# Editing a minibinder against a TetR family regulator

The target is a TetR family transcriptional regulator from Actinomycetota.

Target sequence: MSDEPDGRRRRGLERRRQLLDAALVVLERDGAGGLTHRRIAAEAGVPLASASYHFDGIDDLIVSTMLHANEQLRVAADAAAEGGQLDVDVLAGMLVDDLVAHRDLIVAEYELYLLAARRPALRAAATAWLETIVAPLIPDADPVQRQLVFAVADGLCLQTLMSDEPPRVDEFAAVLRRALAATAG

Starting minibinder: ERRYRSAPTVEAMRRLLRRLGFSEDEIDRALAIADRRSGGRLTFLSLVRLMPGTNLAEIARNVREMLRRA

Folding the sequences together gives this model.
Amino acid sequence: MSDEPDGRRRRGLERRRQLLDAALVVLERDGAGGLTHRRIAAEAGVPLASASYHFDGIDDLIVSTMLHANEQLRVAADAAAEGGQLDVDVLAGMLVDDLVAHRDLIVAEYELYLLAARRPALRAAATAWLETIVAPLIPDADPVQRQLVFAVADGLCLQTLMSDEPPRVDEFAAVLRRALAATAG
Amino acid sequence: ERRYRSAPTVEAMRRLLRRLGFSEDEIDRALAIADRRSGGRLTFLSLVRLMPGTNLAEIARNVREMLRRA
């Protein structure tokens, strides 16, 4: 049931979104460690109190920013999936490209993943990257197939982060194809 | 020495921009601007960060702004 302050509530949601857009600018510019209420308020051109009003502490800011970022990536990935699905070669390319061009961000995401094991408030953000990139490739997968593909994608990324050898798209694609095929047995 | 940007991800970027209603000339220009701003290391993720939005209309608006300012 809608009440009389719908316009006021809508403006509040738009202000929060403005701050999250600013948070993404700060994230890309300064990294995860630079994400603070003060910096997003400065980037958005609003008072610090506005940022403090919309985000309750650093964990809320981190989770809200990561979920917002992942929703943006999801919308773009869905639009790029002409004919219904991204294919394995696109997934492999995205993983390899990001490991090369955004290594520090990928490292930060795995640090967040491990931290979420200890801080339940962070769990909503912890696996969002896999849901954003991997899940669109396997829309018909059952839960076991999803788990297998997610585990393989994480393993490939972690092994690459620990390696001096640059990742290769054809190798990632070959491993991912085998993971998809294994569910037939 | 080889750039790590793969042909499948380039095609995915083009499909995104085509879905947003941009002409091939506009797509070429948008990707060139985005690649320059990414230091020659354009990825699907970096393109998304340069053209933020949680719906297609927002993304398209940001692409038009990027093209206008270039």

All structures and binding outcomes here are computed predictions, not laboratory measurements.

## Trial 1: Y4R

Is Y4R an upgrade on the starting design?

Prediction: No, a downgrade. Binder position 4 lies in a loop, where neither tyrosine nor arginine holds a steady contact with the target. Elsewhere, the binder's V48 loses its packing against target L73, but the contacts do not explain how. Y4 stays.

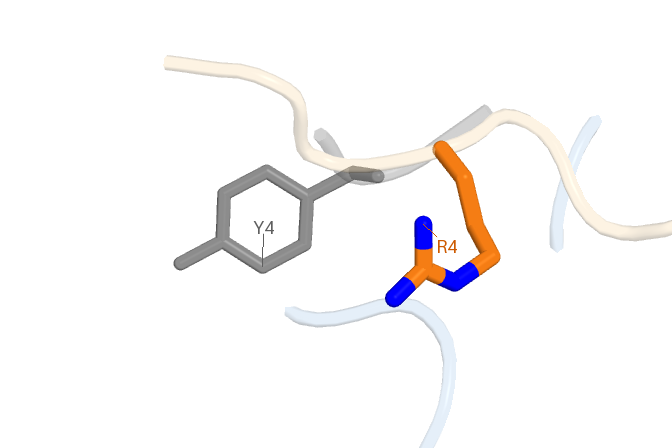
Y4R, with the old binder laid onto the new pose, the old side chain gray and the new orange; target residues, otherwise blue, are too distant to draw. In every panel, a dashed line is a polar contact in that particular model; the text follows the consensus of the predictions, so the two can differ.

## Trial 2: A12E+R19K

What is your call on A12E+R19K: keep, cut, or indifferent?

Prediction: Cut; modelled binding worsens sharply. In the binder's first helix, A12 grazes target A80 and V90, while R19 rests on target A79. The variant cannot be placed reliably on the target. A charged glutamate may suit that nonpolar spot poorly, though this trial cannot separate the edits.

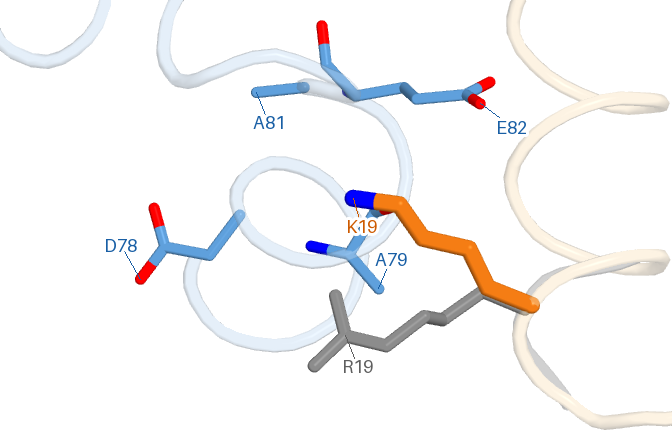
R19K, with the variant laid onto the earlier pose beside target D78, A79, A81 and E82.

## Trial 3: R5A

How does R5A change affinity for the target?

Prediction: It probably raises it. This loop residue only brushes target D97, before and after. The gains appear elsewhere, as binder A12 settles against target V90 and binder I59 against target V75. Removing a long side chain may let the binder seat better. R5A is carried forward.

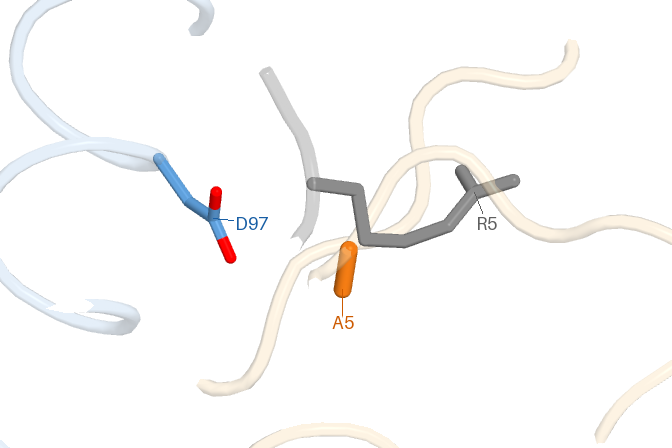
R5A beside target D97.

## Trial 4: L16W

Compare the L16W variant with the best design so far: which binds more tightly?

Prediction: The best design so far is expected to. L16, in the binder's first helix, lies across target A76 and A80, whereas tryptophan meets A79. Binder R15 loses its packing and hydrogen bond with target A80, and binder R19 leaves target A79. The large ring seems to dislodge its neighbours.

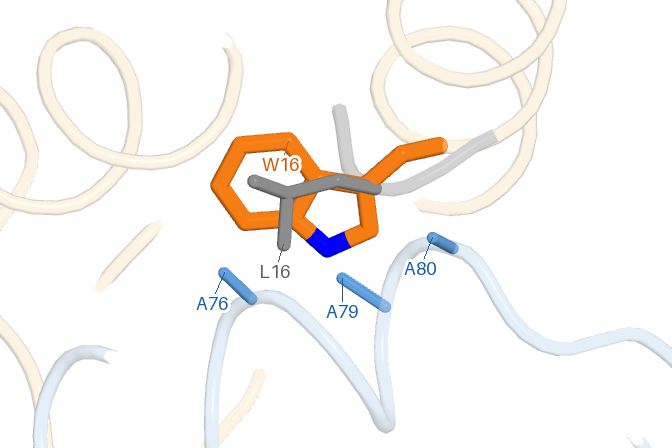
L16W with target A76, A79 and A80.

## Trial 5: A12F+V48I

Is it fair to say that A12F+V48I outperforms the best design so far?

Prediction: No, it underperforms by a wide margin. Phenylalanine at binder position 12 trades target V90 for A76, A77, A80 and M94, while I48, in the third helix, keeps valine's contacts with target Q72 and L73. Binder R15, L16 and F44 lose packing against target E82, A80 and A77 respectively, suggesting that the new ring competes for occupied surface.

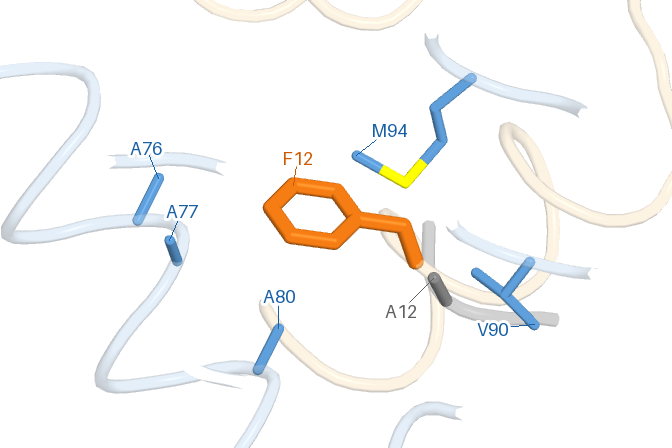
A12F among target A76, A77, A80, V90 and M94.

## Trial 6: P8R

For binding to the target, is P8R an upgrade or a downgrade?

Prediction: A large downgrade. P8, early in the binder's first helix, sits against target D89 and V90. Arginine forms a salt bridge with D89 but gives up V90. The charge pair apparently cannot replace proline's compact nonpolar contact, or perhaps its rigidity.

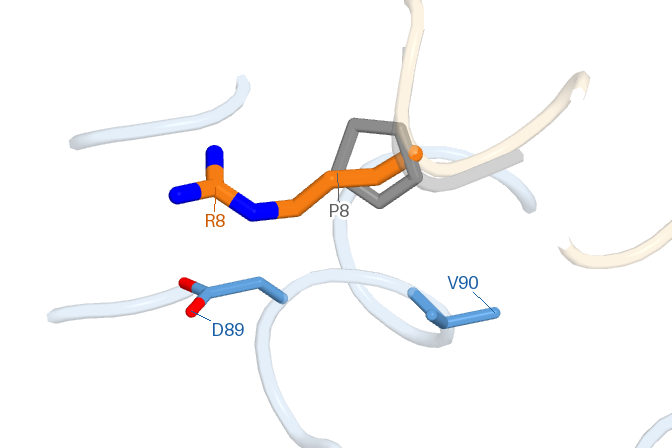
P8R beside target D89 and V90.

## Trial 7: V48I

Is V48I on its own an upgrade?

Prediction: No, a downgrade. Isoleucine keeps target Q72 and L73 and adds A76, but binder I59 loses target V75. Even one extra carbon may shift the fit. The loss is milder than with A12F+V48I, which suggests that A12F does harm of its own in that pair.

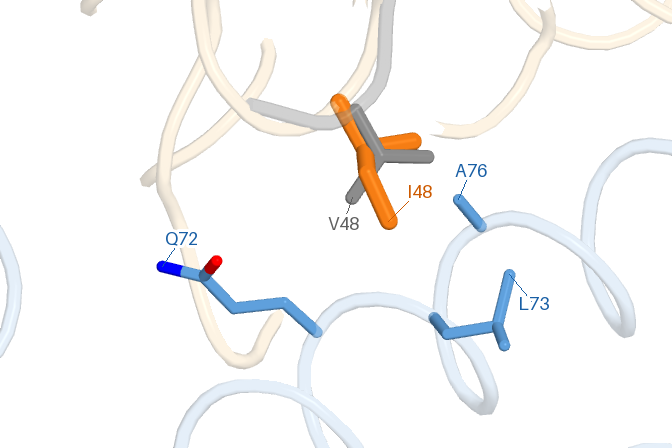
V48I with target Q72, L73 and A76.

## Trial 8: A12V+R15K

Keep, cut, or indifferent: where does A12V+R15K fall?

Prediction: Cut; computed binding is much weaker. Valine at binder position 12 touches target V90, as alanine does. Binder R15 hydrogen-bonds to the backbone of target A80, forms a salt bridge with E82 and lies against both; lysine retains only the A80 packing. Arginine's broad guanidinium group may matter beyond its charge, though valine could share the blame.

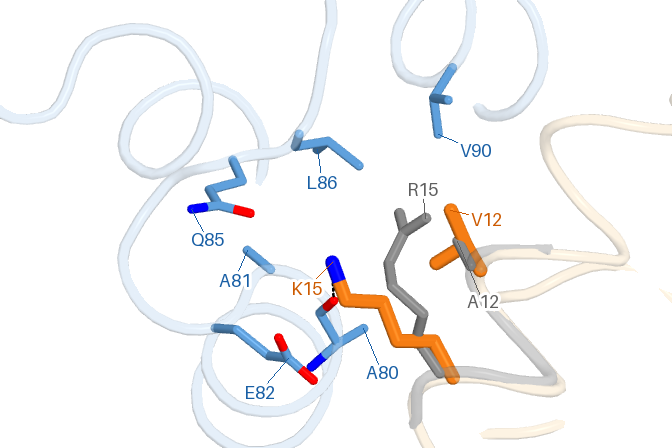
R15K and A12V with target A80, A81, E82, Q85, L86 and V90.

## Trial 9: L16A+F44M

What does L16A+F44M do to affinity?

Prediction: It probably lowers it. F44, in the binder's third helix, covers target L73, A76, A77, A80 and M94; methionine drops L73 and A77 and picks up A79. Binder position 16 exchanges target A76 and A80 for A79, and binder R15 and R19 lose their holds on A80 and A79. Both edits remove nonpolar bulk, which plausibly leaves this patch less well filled.

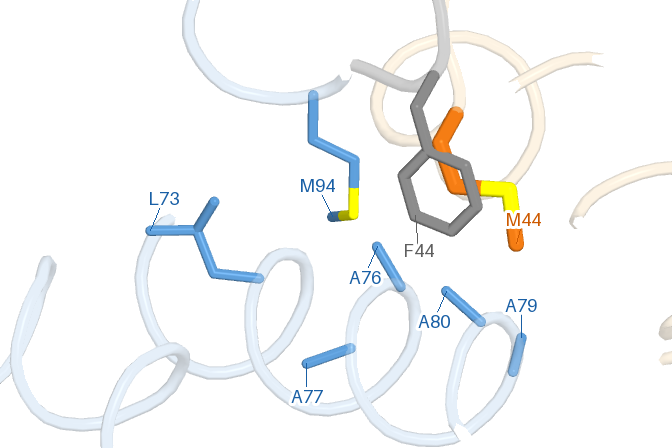
F44M among target L73, A76, A77, A79, A80 and M94.

## Trial 10: T9V+L45R

Which binds more tightly, the T9V+L45R variant or the best design so far?

Prediction: The variant is expected to. In the binder's first helix, T9 only skims the target, whereas valine nestles against target G93. In the third helix, L45 touches target D98 and H102; arginine keeps both, reaches L105 and forms a salt bridge with D98. Binder T43 also gains packing against target H102.

A glycine leaves room for valine's methyl groups, and an aspartate offers arginine an opposite charge, so either edit could contribute. Both are carried forward alongside R5A.

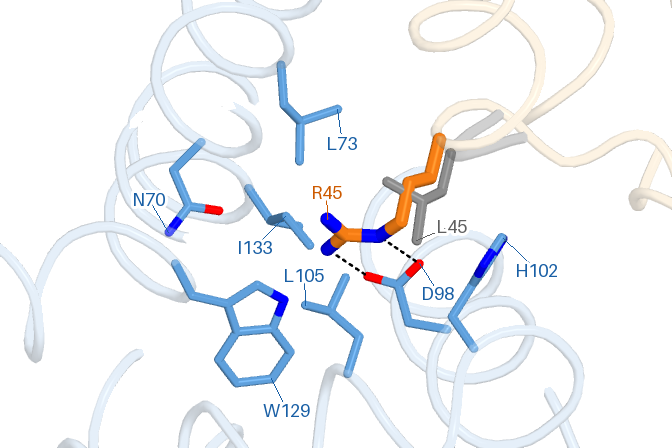
L45R with nearby target residues, including L73, D98, H102 and L105.

## Trial 11: A12L+T54A

Would you say that A12L+T54A outperforms the best design so far?

Prediction: It falls far short. Leucine at binder position 12 keeps target V90 and adds A80, which binder L16 and F44 both lose, again suggesting crowding. In a binder loop, T54A gives up packing against target E71 and merely grazes R17. Either change could be costly.

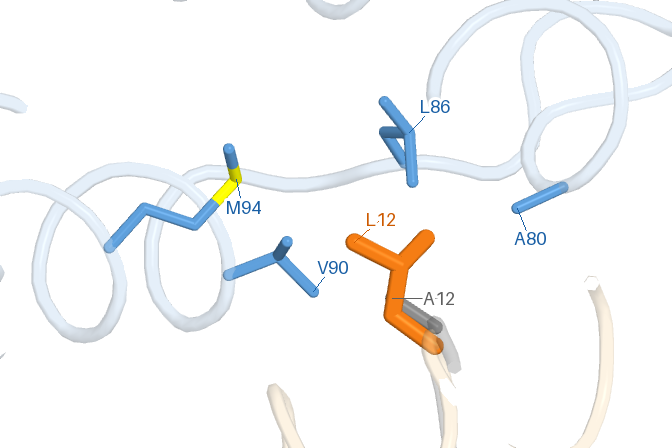
A12L with target A80, L86, V90 and M94.

## Trial 12: R15D+L16V

Is R15D+L16V an upgrade or a downgrade for binding?

Prediction: A steep downgrade. Aspartate at binder position 15 touches target Q85, but its side chain cannot donate arginine's hydrogen bond to the A80 backbone. Valine at position 16 keeps target A80 and swaps A76 for A79. Binder F44, V48 and T54 each lose a contact too, so the disturbance appears to spread beyond the first helix.

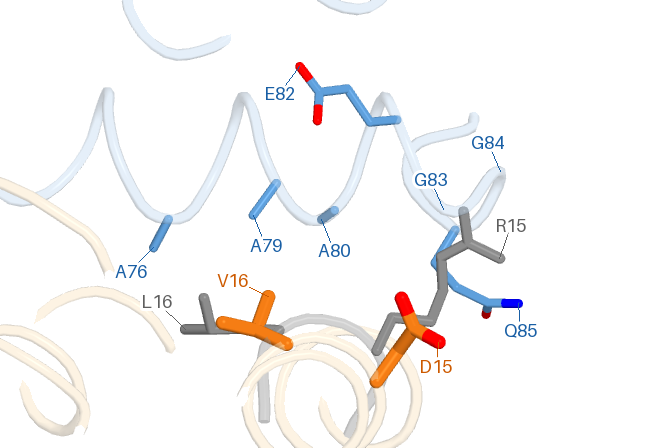
R15D and L16V with target residues including A76, A79, A80 and Q85.

## Trial 13: R15L+T43Y

Does R15L+T43Y count as an upgrade?

Prediction: No, a major downgrade. Beforehand, binder R15 hydrogen-bonds to target A80, and the binder's loop residue T43 fits against target D97 and H102, hydrogen-bonding to the histidine. No dependable bound arrangement emerges for the variant. Leucine lacks a side-chain donor and tyrosine may be too large, but there are no new contacts to test either idea.

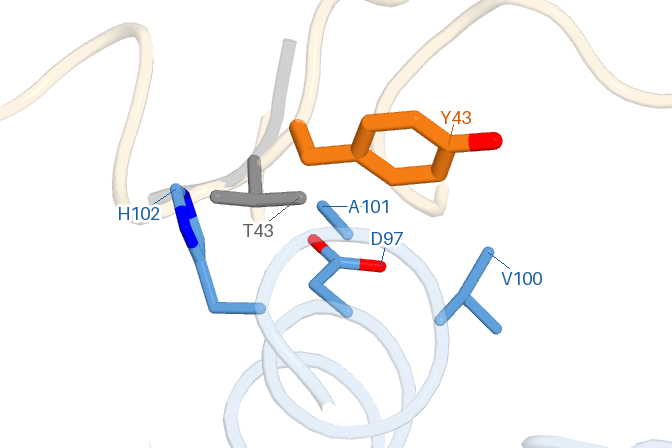
T43Y with target D97, V100, A101 and H102.

## Trial 14: A12V+R45W

Give me a call on A12V+R45W: keep, cut, or indifferent?

Prediction: Cut; modelled binding drops heavily. Tryptophan at binder position 45 retains target H102 and L105 and reaches L24, A69 and L73, but forfeits the D98 salt bridge. Valine at position 12 adds target A80, while binder L16 and F44 lose it. The wider nonpolar contact apparently cannot offset these losses.

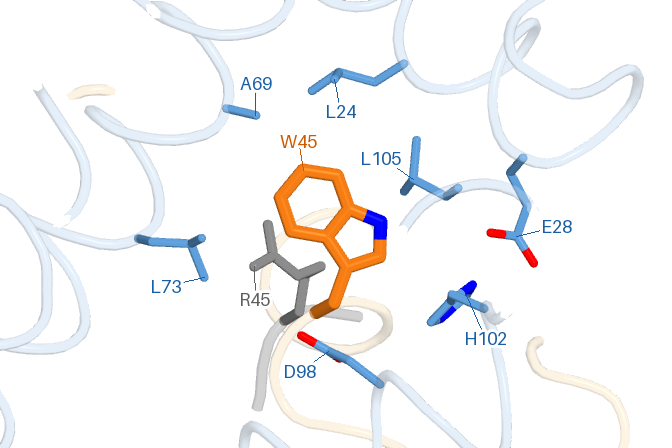
R45W among target L24, E28, A69, L73, D98, H102 and L105.

## Trial 15: R45Q+E58Q

How does R45Q+E58Q change affinity?

Prediction: It probably lowers it greatly. Two salt bridges disappear: binder R45 with target D98, and binder E58, in the fourth helix, with target R17. Binder Q45 still hydrogen-bonds to D98, but Q58 finds no lasting partner, and binder T43 loses its hydrogen bond to target H102. Neutral amides seem poor substitutes for at least one of these charges.

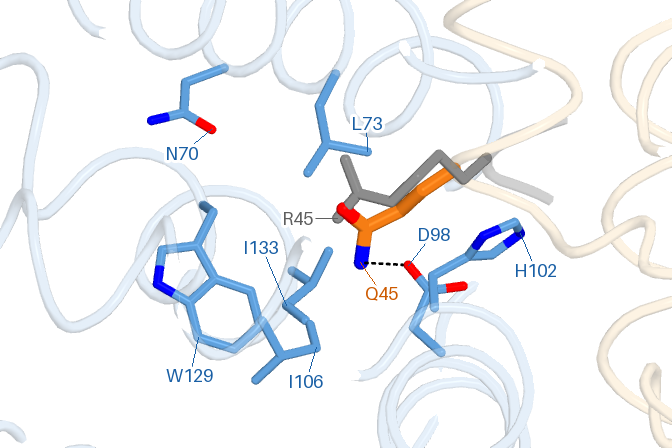
R45Q with target residues including L73, D98 and H102.

## Trial 16: R19K

Set the R19K variant beside the best design so far: which binds more tightly?

Prediction: Neither; their computed binding looks equivalent. Lysine rests on target A79 as arginine does, presumably through the hydrocarbon stretch both possess. This points to A12E as the main problem in A12E+R19K, although the background design differs. R19 stays.

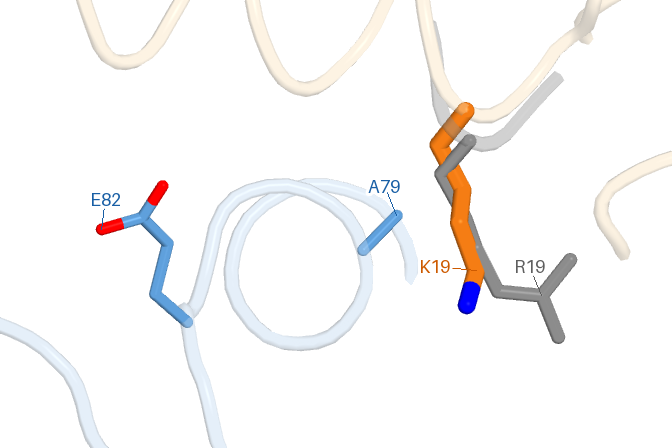
R19K beside target A79 and E82.

## Trial 17: R19L+L56F

Is it accurate to say that R19L+L56F outperforms the best design so far?

Prediction: No, it underperforms badly. Leucine at binder position 19 keeps target A79. L56, in the binder's fourth helix, only brushes target V75 and A79, whereas phenylalanine presses against A79. Binder L16 loses target A80, and binder T54 loses target E71. The ring may wedge the surfaces apart, but neither edit is tested alone.

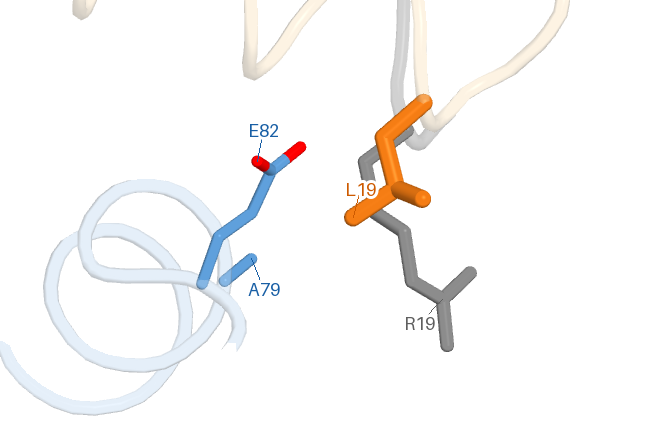
R19L beside target A79 and E82.

## The resulting design

The best design overall is R5A+T9V+L45R. It is predicted to bind far better than the start, with a confidently modelled interface.

Final sequence: ERRYASAPVVEAMRRLLRRLGFSEDEIDRALAIADRRSGGRLTFRSLVRLMPGTNLAEIARNVREMLRRA

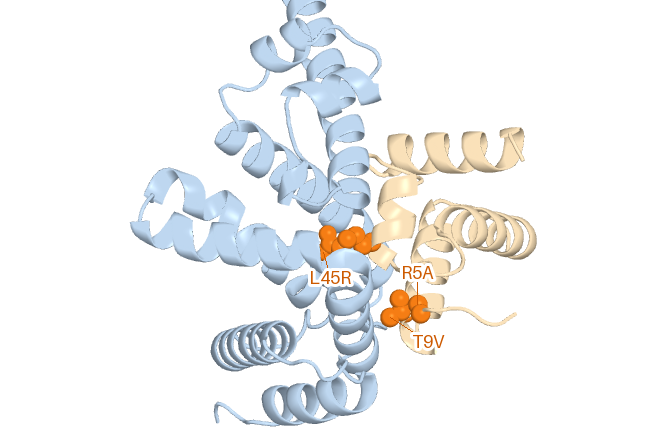
The whole final complex, with the target pale blue, the binder pale orange and side chains that differ from the start as orange spheres.

## What does this target want from a binder?

The predictions favor closely fitted nonpolar side chains over the target's L73, A76, A77, A80 and M94. The binder supplies an aromatic F44, flanked by L16 and V48; enlarging either flank fares worse. Nearby, compact binder residues suit the surface: P8 and A12 against target V90, and V9 against target G93. A small alanine is favored over arginine at loop position 5, while position 19 accepts arginine or lysine.

Around this patch, the favored design makes specific polar contacts. Binder R15 hydrogen-bonds to the backbone of target A80, and binder T43 to target H102. Binder R45, R49 and E58 pair with target D98, E28 and R17 respectively, though R49 is never varied.

The predictions argue against giving up those partners or enlarging A12, with the caution that this evidence comes from paired edits. They also discourage gaining a contact at the expense of existing packing, especially around target A80.